An arginine, set directly beside an oppositely charged glutamate on a helix, marked the middle of the binding site on the target, a WYL domain-containing protein from Pseudomonadota. A 78-residue helical minibinder was varied against this site. All structures and binding effects were predictions from computer-built interfaces, and none was measured.

Target sequence: MKPADFHIGLEFVAGAGFRWRCTDVGSRTILAIRLDRNDTNWYQGPPYIAKEVVFDEHDLARCHPTNADALSAAATERQTSAHPGYSSAALTHMLKVRRAHAYPYPGVLRFDRRRTDGEILHPFAGRQEEGEWVVELYLPFQDAYEVMTERDFIALPRATSADLRSRAVTQNTRR

Starting binder: MKTAEEIKRDLILEFAERAAKESNEEMRYLYNLAKETIDKRNDKELYRFLALADKVFQHGNIEHFDELKRFLEKVKKR

This is the structural model for those sequences.
């Protein structure tokens, strides 16, 4: 969805299938509250008891009018995605590493990024190394792990669906 | 479009296969927990499960692992 699809009072689905109500519409973003209680008085406002959360363009792309729309979009992505997925071994390793170190900047881990050679980098953890933050990376097309300084990682462009498709095309030629 | 029952059957088979291949105890527990609780879900809970499971298993967003585990455990106790 996009900001133009919203109005104050619109209910929608986002995140892990939670229901939300739009409370404000900006030019790029919206504000919304999560509808996770059965008491309608909890949702009266403004001002709200419920925390107003900002949805940016990344969050809005993952909003849907209904649970059925969200499920349909997820099914389409599974069928059409060029992404090779995550093995249980990769998920297990990433979880172990993530738990070993606290990382205070979750925004850095929001986006896969494209390296200059076209490789796709999935950030899953961060740690301090000699007074500098480094980002732990999984390379889904190589099934490999790398480390990059936080500074170098955030300078890379965010990966797009087109970047995934381009990388997938070269997968067989690089073997 | 698949029915809710077809989606449930496909998910049970998927998580049974994942559990059978998994050597890590915590991951195998999670896969078995997902498999065992799918039939208890109404349509809303099924959609919510898929949304949360996709974050972890399809998108590699492992920060949601504990949330997924808590969600599945809550359904099991019901």
């Amino acid at each position: 969805m996009k900001p133009a699809d919203f109005h104050i009072g619109l209910e929608f689905v986002a995140g892990a299938g939670f229901r939300w109500r739009c409370t404000d519409v900006g030019s790029r973003t919206i504000l919304a509250i999560r509808l996770d209680r059965n008491d309608t008085n909890w949702y009266q406002g403004p001002p709200y008891i419920a925390k107003e959360v900002v949805f940016d363009e990344h969050d809005l792309a993952r909003c849907h009018p209904t649970n059925a729309d969200a499920l349909s979009a997820a099914a389409t992505e599974r069928q059409t995605s060029a992404h090779p997925g995550y093995s249980s071994a990769a998920l297990t390793h990433m979880l172990k590493v993530r738990r070993a170190h606290a990382y205070p900047y979750p925004g850095v881990l929001r986006f896969d990024r494209r390296r200059t050679d076209g490789e796709i980098l999935h950030p899953f953890a961060g740690r301090q190394e000699e007074g500098e933050w480094v980002v732990e990376l999984y390379l889904p097309f190589q099934d490999a792990y790398e480390v990059m300084t936080e500074r170098d990682f955030i300078a890379l462009p965010r990966a797009t669906s087109a970047d995934l498709r381009s990388r997938a095309v070269t997968q067989n030629t690089r073997r | 479009m698949k029915t809710a029952e077809e989606i449930k059957r496909d998910l049970i088979l998927e998580f049974a296969e994942r559990a059978a291949k998994e050597s890590n105890e915590e991951m195998r527990y999670l896969y078995n927990l997902a498999k065992e609780t799918i039939d208890k879900r109404n349509d809303k809970e099924l959609y919510r499960f898929l949304a949360l499971a996709d974050k972890v298993f399809q998108h590699g967003n492992i920060e949601h692992f504990d949330e997924l585990k808590r969600f599945l455990e809550k359904v099991k106790k019901r």

Each variant was made from, and compared with, the template, the best design up to that point. Mutated positions belong to the binder, and their contact partners to the target.

The first variant combined L50A with H59N. Leu50 had grazed Leu71 and Arg78, while His59 hydrogen-bonded to Glu77 and, through its backbone, to Tyr86. The variant underperformed in silico. Ala50 rested against Leu71, but Asn59 kept neither hydrogen bond, perhaps being too short to bridge to Glu77.

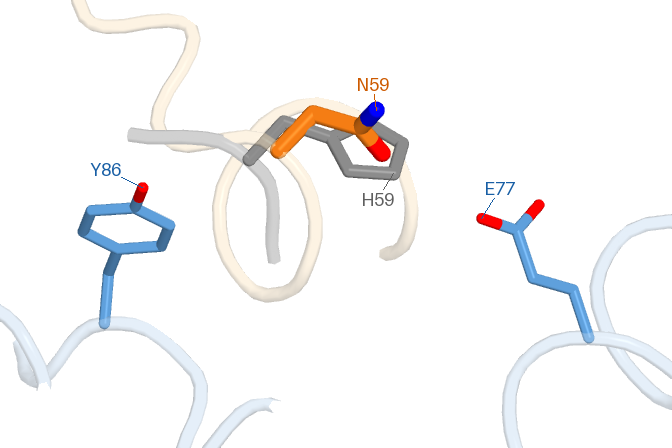
H59N near target Glu77 and Tyr86, with the old side chain gray, the new one orange and target residues blue. Each close-up shows one of several predicted models, with close polar atoms joined by dashes; the text goes by what most predictions agree on, which may be fewer bonds.

L50D revisited that leucine, alongside V56M at a valine in light contact with Leu91. Predicted affinity was lower. Asp50 lay against Leu71, Met56 only brushed Tyr86 and Leu91, and binder His59 lost its backbone bond. A carboxylate against leucine probably paid for shedding water without gaining a partner.

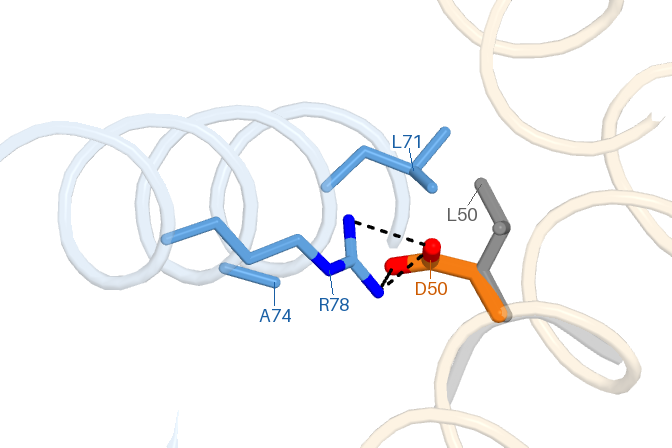
L50D with target Leu71, Ala74 and Arg78.

N24Y, K44L and I62E replaced an asparagine resting on Thr92, a lysine skimming Asn67 and an isoleucine nestled against Met94, Leu95 and Arg98. Together they were predicted to diminish binding sharply, and no reliable complex emerged. Placing a charge on the greasy patch beneath position 62 was a plausible cause.

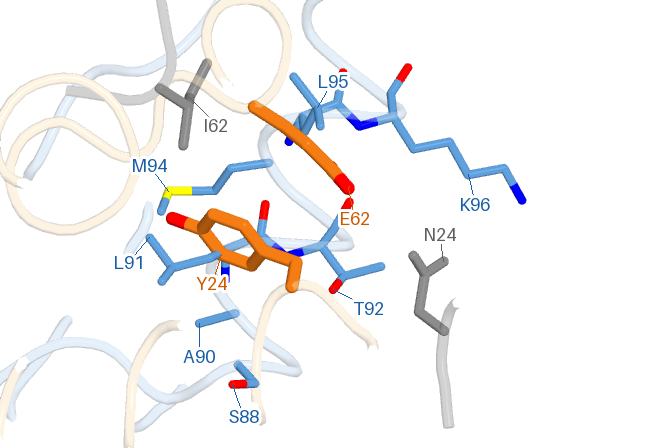
I62E and N24Y laid onto the template's pose, near target Thr92, Met94 and Leu95.

K55Q, H59I and F65R altered the lysine lying over Gly15 and Ala16, the histidine bonded to Glu77 and a phenylalanine covering Leu95. This variant underperformed severely in silico, leaving its placement uncertain. Isoleucine offers no side-chain hydrogen bond, and arginine would bring positive charge toward Arg98 and Arg99, so either could have contributed.

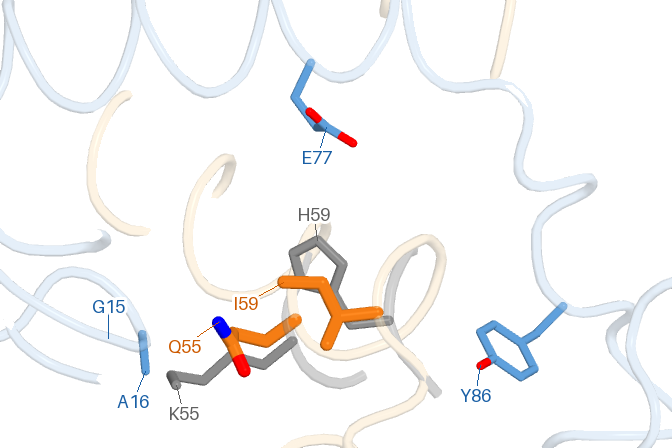
H59I and K55Q with target Gly15, Ala16, Glu77 and Tyr86.

In E22Y, K44H and R48F, the original residues had respectively hydrogen-bonded to Ser88, grazed Asn67 and lain across Gly17 and Phe18. The modelled interaction got weaker. The new rings kept the same neighbours, but neither Tyr22 nor binder Tyr31 now bonded to Ser88, suggesting that mere contact was a poor substitute there.

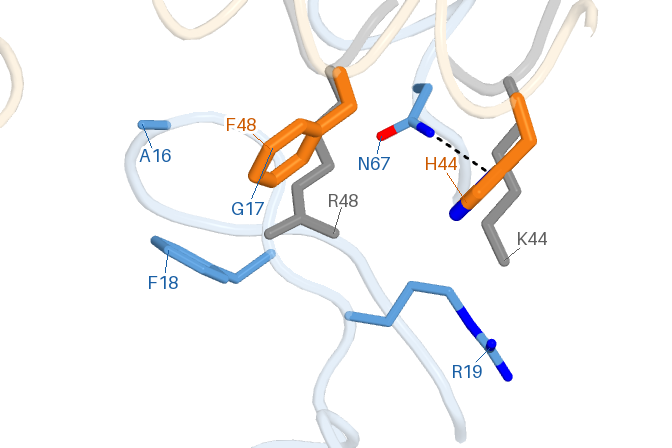
R48F and K44H with target Gly17, Phe18 and Asn67.

E63Y and F65Q removed a glutamate salt-bridged to Arg98 and the ring over Leu95. Predicted affinity was far lower, and the binder could not be placed with confidence. Its fourth helix had presumably surrendered both charge pairing and hydrophobic cover.

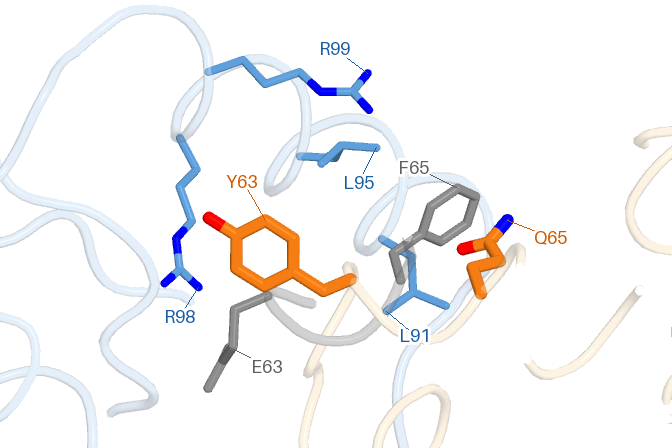
E63Y and F65Q with target Leu95, Arg98 and Arg99.

K44Q and D54N neutralized the lysine near Asn67 and an aspartate salt-bridged to Arg78. The pair outperformed the starting design in silico and became the template. Gln44 just reached Arg19, and Asn54 sat loosely among Ala74, Glu77 and Arg78. These light contacts hardly explained the gain, although removing a negative charge beside Glu77 may have outweighed the lost salt bridge.

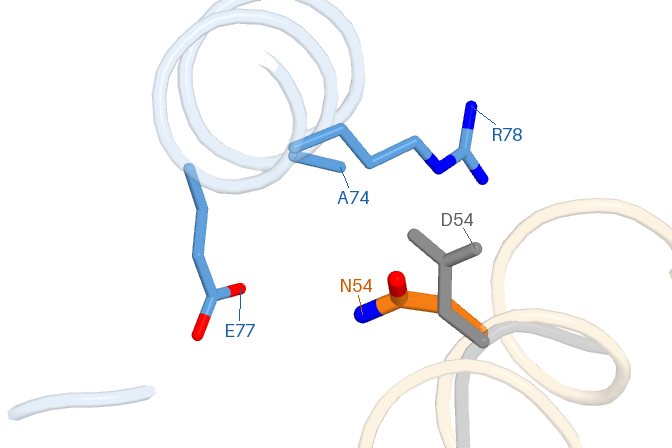
D54N with target Ala74, Glu77 and Arg78.

Y47L, N54E and I62L followed. Tyr47 had spanned Val13, Gly17, Asn67, Ala70 and Leu71; Asn54 lay near Glu77; and Ile62 now also reached Leu91. The combination was expected to reduce affinity greatly. Leu47 missed Val13 and Gly17, Leu62 missed Leu91 and Arg98, and Glu54 approached the like charge of Glu77. Poorer filling and repulsion probably acted together.

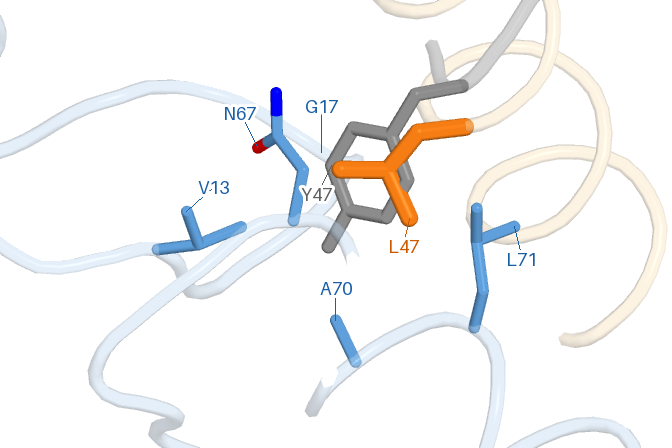
Y47L with target Val13, Gly17, Asn67, Ala70 and Leu71.

A51Y enlarged an alanine touching Ala16, while H59K replaced the histidine that both bonded to and leaned on Glu77. The modelled interaction became weaker. Tyr51 extended to Gly15, and Lys59 formed a salt bridge with Glu77, yet binder Arg48 and Ile62 slipped from Gly17 and Leu91. A flexible lysine may have seated the binder less well than the imidazole ring.

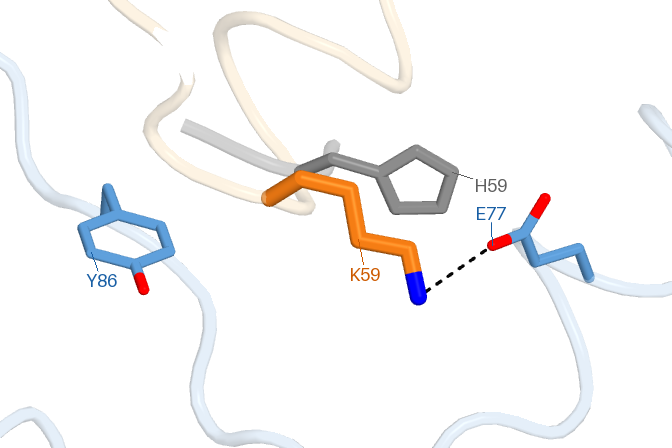
H59K with target Glu77 and Tyr86.

E22S and E26Q changed the glutamates paired with Ser88 and Arg99, and N54E again replaced the asparagine near Glu77. Predicted affinity was much lower. Neither Ser22 nor Gln26 held a stable contact, and Glu54 once more faced Glu77, consistent with lost polar anchors compounded by repulsion.

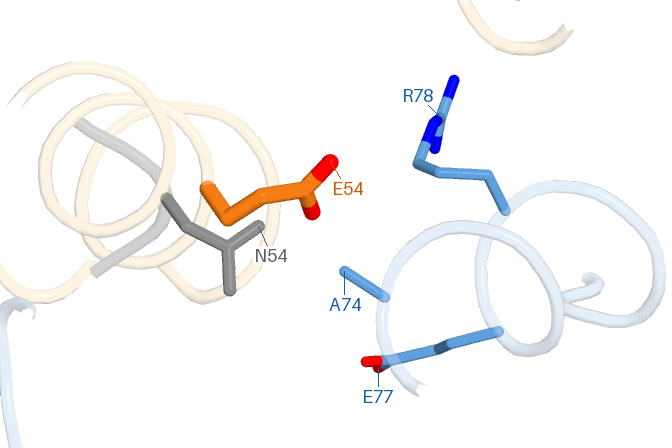
N54E with target Ala74, Glu77 and Arg78.

Y47K and N54G substituted the broadly contacting tyrosine and the asparagine beside Glu77 and Arg78. They were predicted to diminish binding drastically, with no dependable binding mode. Lysine likely suited the mostly nonpolar surface poorly, and glycine may have loosened the binder's third helix.

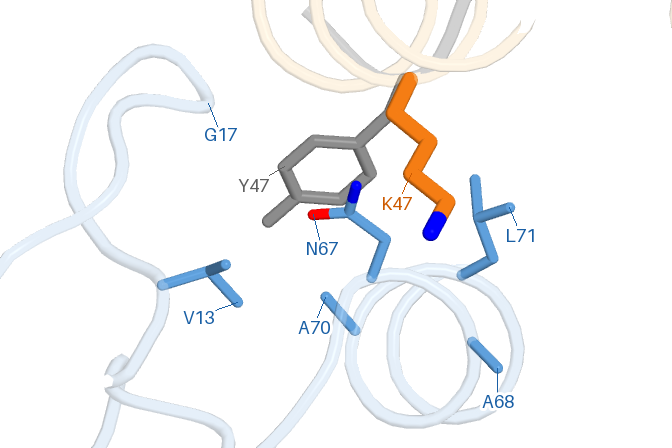
Y47K laid onto the template's pose, among target Val13, Gly17, Ala70 and Leu71.

M27L and I62V exchanged two hydrophobic residues that both touched Leu91. Predicted affinity was essentially unchanged, and the template was retained. Leu27 shifted to Ser88, while Val62 left Leu91 but kept Met94, Leu95 and Arg98. Valine shares isoleucine's β-branching, which may explain why it was tolerated.

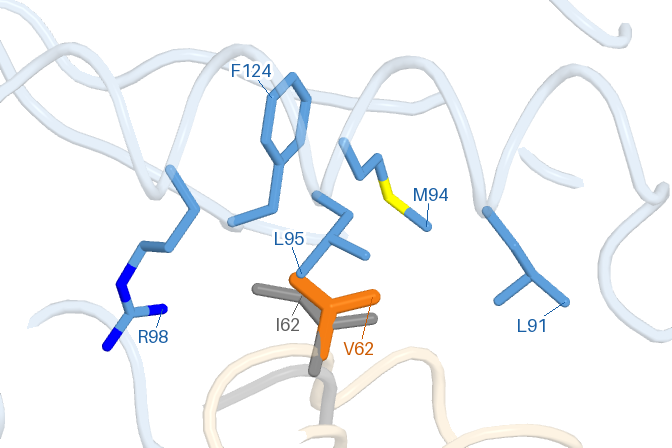
I62V with target Leu91, Met94, Leu95 and Arg98.

Y31F deleted the hydroxyl bonded to Ser88, and L52M replaced a leucine resting on Ala16. This variant underperformed the template in silico. Met52 preserved its contact, whereas Phe31 merely skimmed Ser88, pointing to the missing hydrogen bond as the likelier cost.

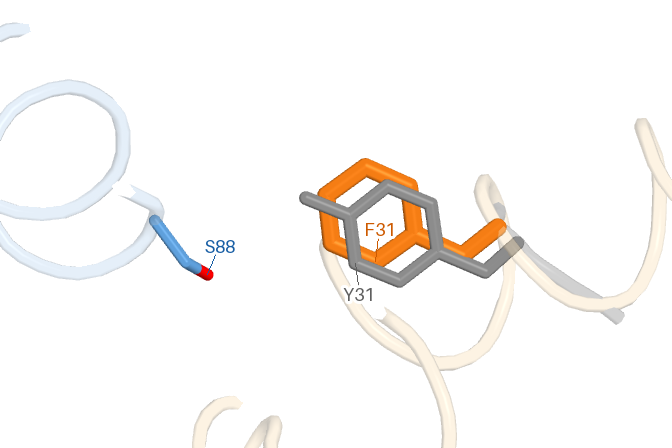
Y31F with target Ser88.

Y47H, R48W and D66L targeted the tyrosine reaching Val13, the arginine over Gly17 and Phe18, and an aspartate salt-bridged to Arg99. The modelled interaction got far weaker. His47 fell short of Val13, Trp48 made only glancing contacts, and Leu66 could not pair with Arg99. Binder His59 also lost its backbone bond to Tyr86, so the disruption apparently spread.

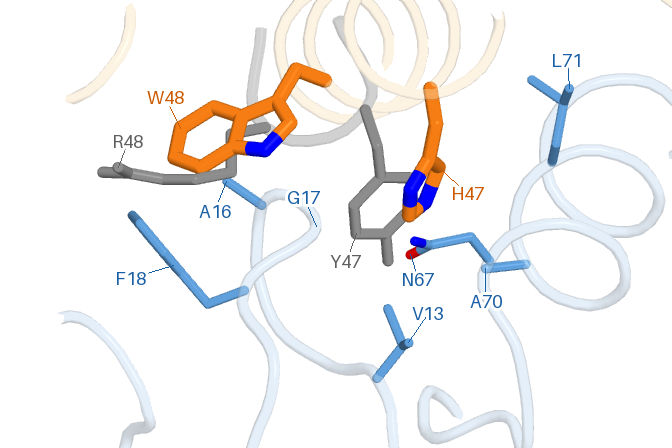
Y47H and R48W with target Val13, Gly17, Phe18 and Leu71.

A51Y and H59K, at the residues facing Ala16 and Glu77, returned with K55E, at a lysine now just brushing Gly15 and Ala16. The set was expected to reduce affinity. Glu55 and Lys59 formed salt bridges with Arg62 and Glu77, respectively, but Lys59 also neared the positive Arg62, and binder Glu26 lost Arg99. The new ion pairs seemingly did not repay these costs.

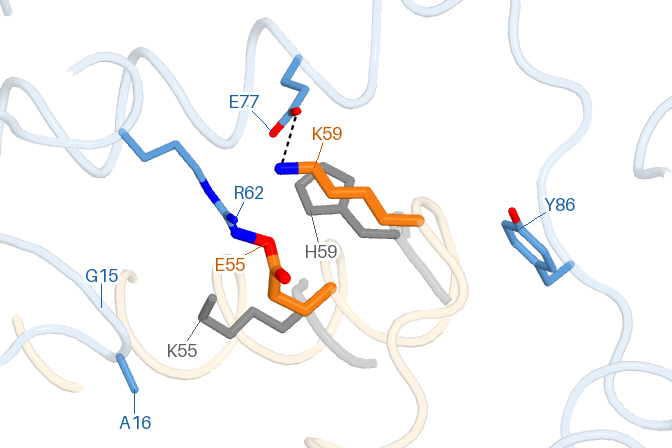
H59K and K55E with target Arg62, Glu77 and Tyr86.

A51Y, over Ala16, was next combined with Q58K and N61R. Gln58 had lightly touched Arg78 and Tyr86, and Asn61 had grazed His122. These mutations were predicted to boost binding and were carried forward. Lys58 hydrogen-bonded to the Gln79 backbone, while Arg61 bonded to the Leu109 backbone and formed a salt bridge with Asp112. Tyr51 covered Gly15 and Ala16, and binder Tyr47 bonded to the Gly15 backbone, as in both earlier A51Y variants. The long basic side chains probably helped by reaching unused loop partners, although no mutation was tested alone.

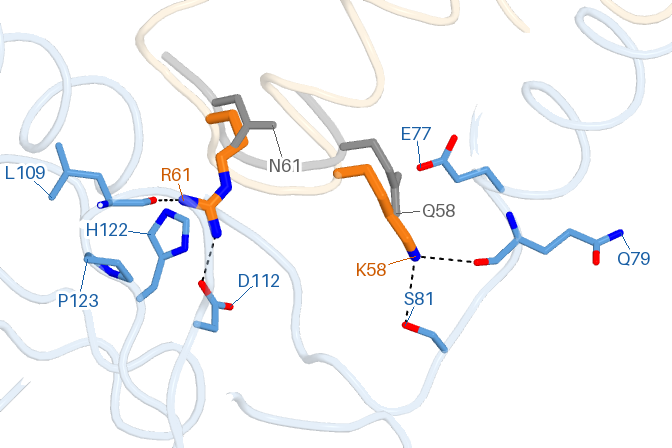
Q58K and N61R with target Gln79, Leu109, Asp112 and His122.

F15Y and F65H made two rings more polar, one at the edge of Arg78 and the other over Leu95. Predicted affinity was lower. Both contacts persisted, but binder Met27 left Leu91 and binder Asn54 lost contact with Glu77 and its hydrogen bond to Arg78. Histidine may have been too polar a cover for Leu95, though the distant losses had no clear explanation.

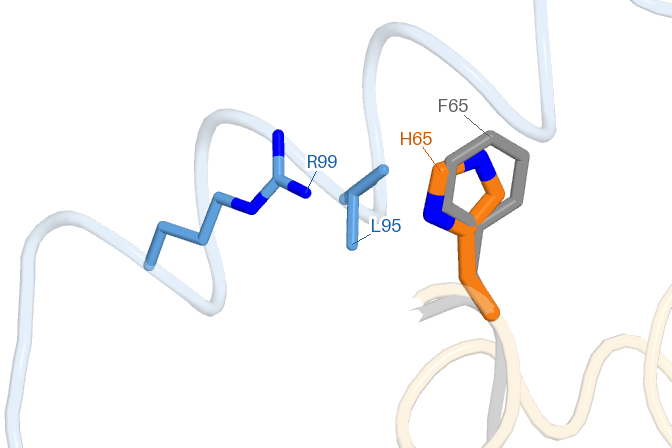
F65H with target Leu95 and Arg99.

The best design overall thus carried K44Q, A51Y, D54N, Q58K and N61R. It far outperformed the starting binder in silico, with a confidently modelled interface.

Final binder: MKTAEEIKRDLILEFAERAAKESNEEMRYLYNLAKETIDKRNDQELYRFLYLANKVFKHGRIEHFDELKRFLEKVKKR

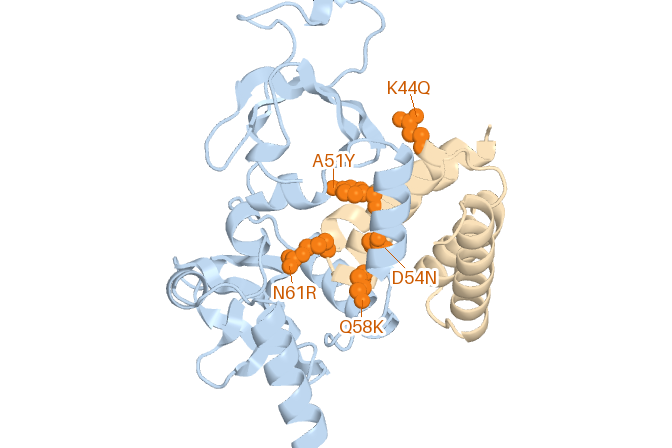
The final complex, with the target pale blue, the binder pale orange and side chains differing from the start as orange spheres.

Because mutations always came in groups, preferences at single positions remained inferences. The predictions favored two largely hydrophobic anchors: binder Tyr47 across target Val13, Gly17, Ala70 and Leu71, and a β-branched residue at 62 with phenylalanine at 65 over the patch around target Leu95. Between them, they favored neutral asparagine at 54, which finally bonded to both Glu77 and Arg78, and histidine at 59 against Glu77.

Around this core, the preferred binder offered Glu22 and Tyr31 to target Ser88, acidic residues at 26, 63 and 66 to Arg98 and Arg99, and long basic residues at 58 and 61 to the loops bearing Gln79 and Asp112. Gln44 and Tyr51 were compatible with the target's Gly15 to Gly17 stretch. The predictions argued against negative charge at 54, smaller or charged residues at 47, polar residues over Leu95, and replacing His59, even to gain a salt bridge.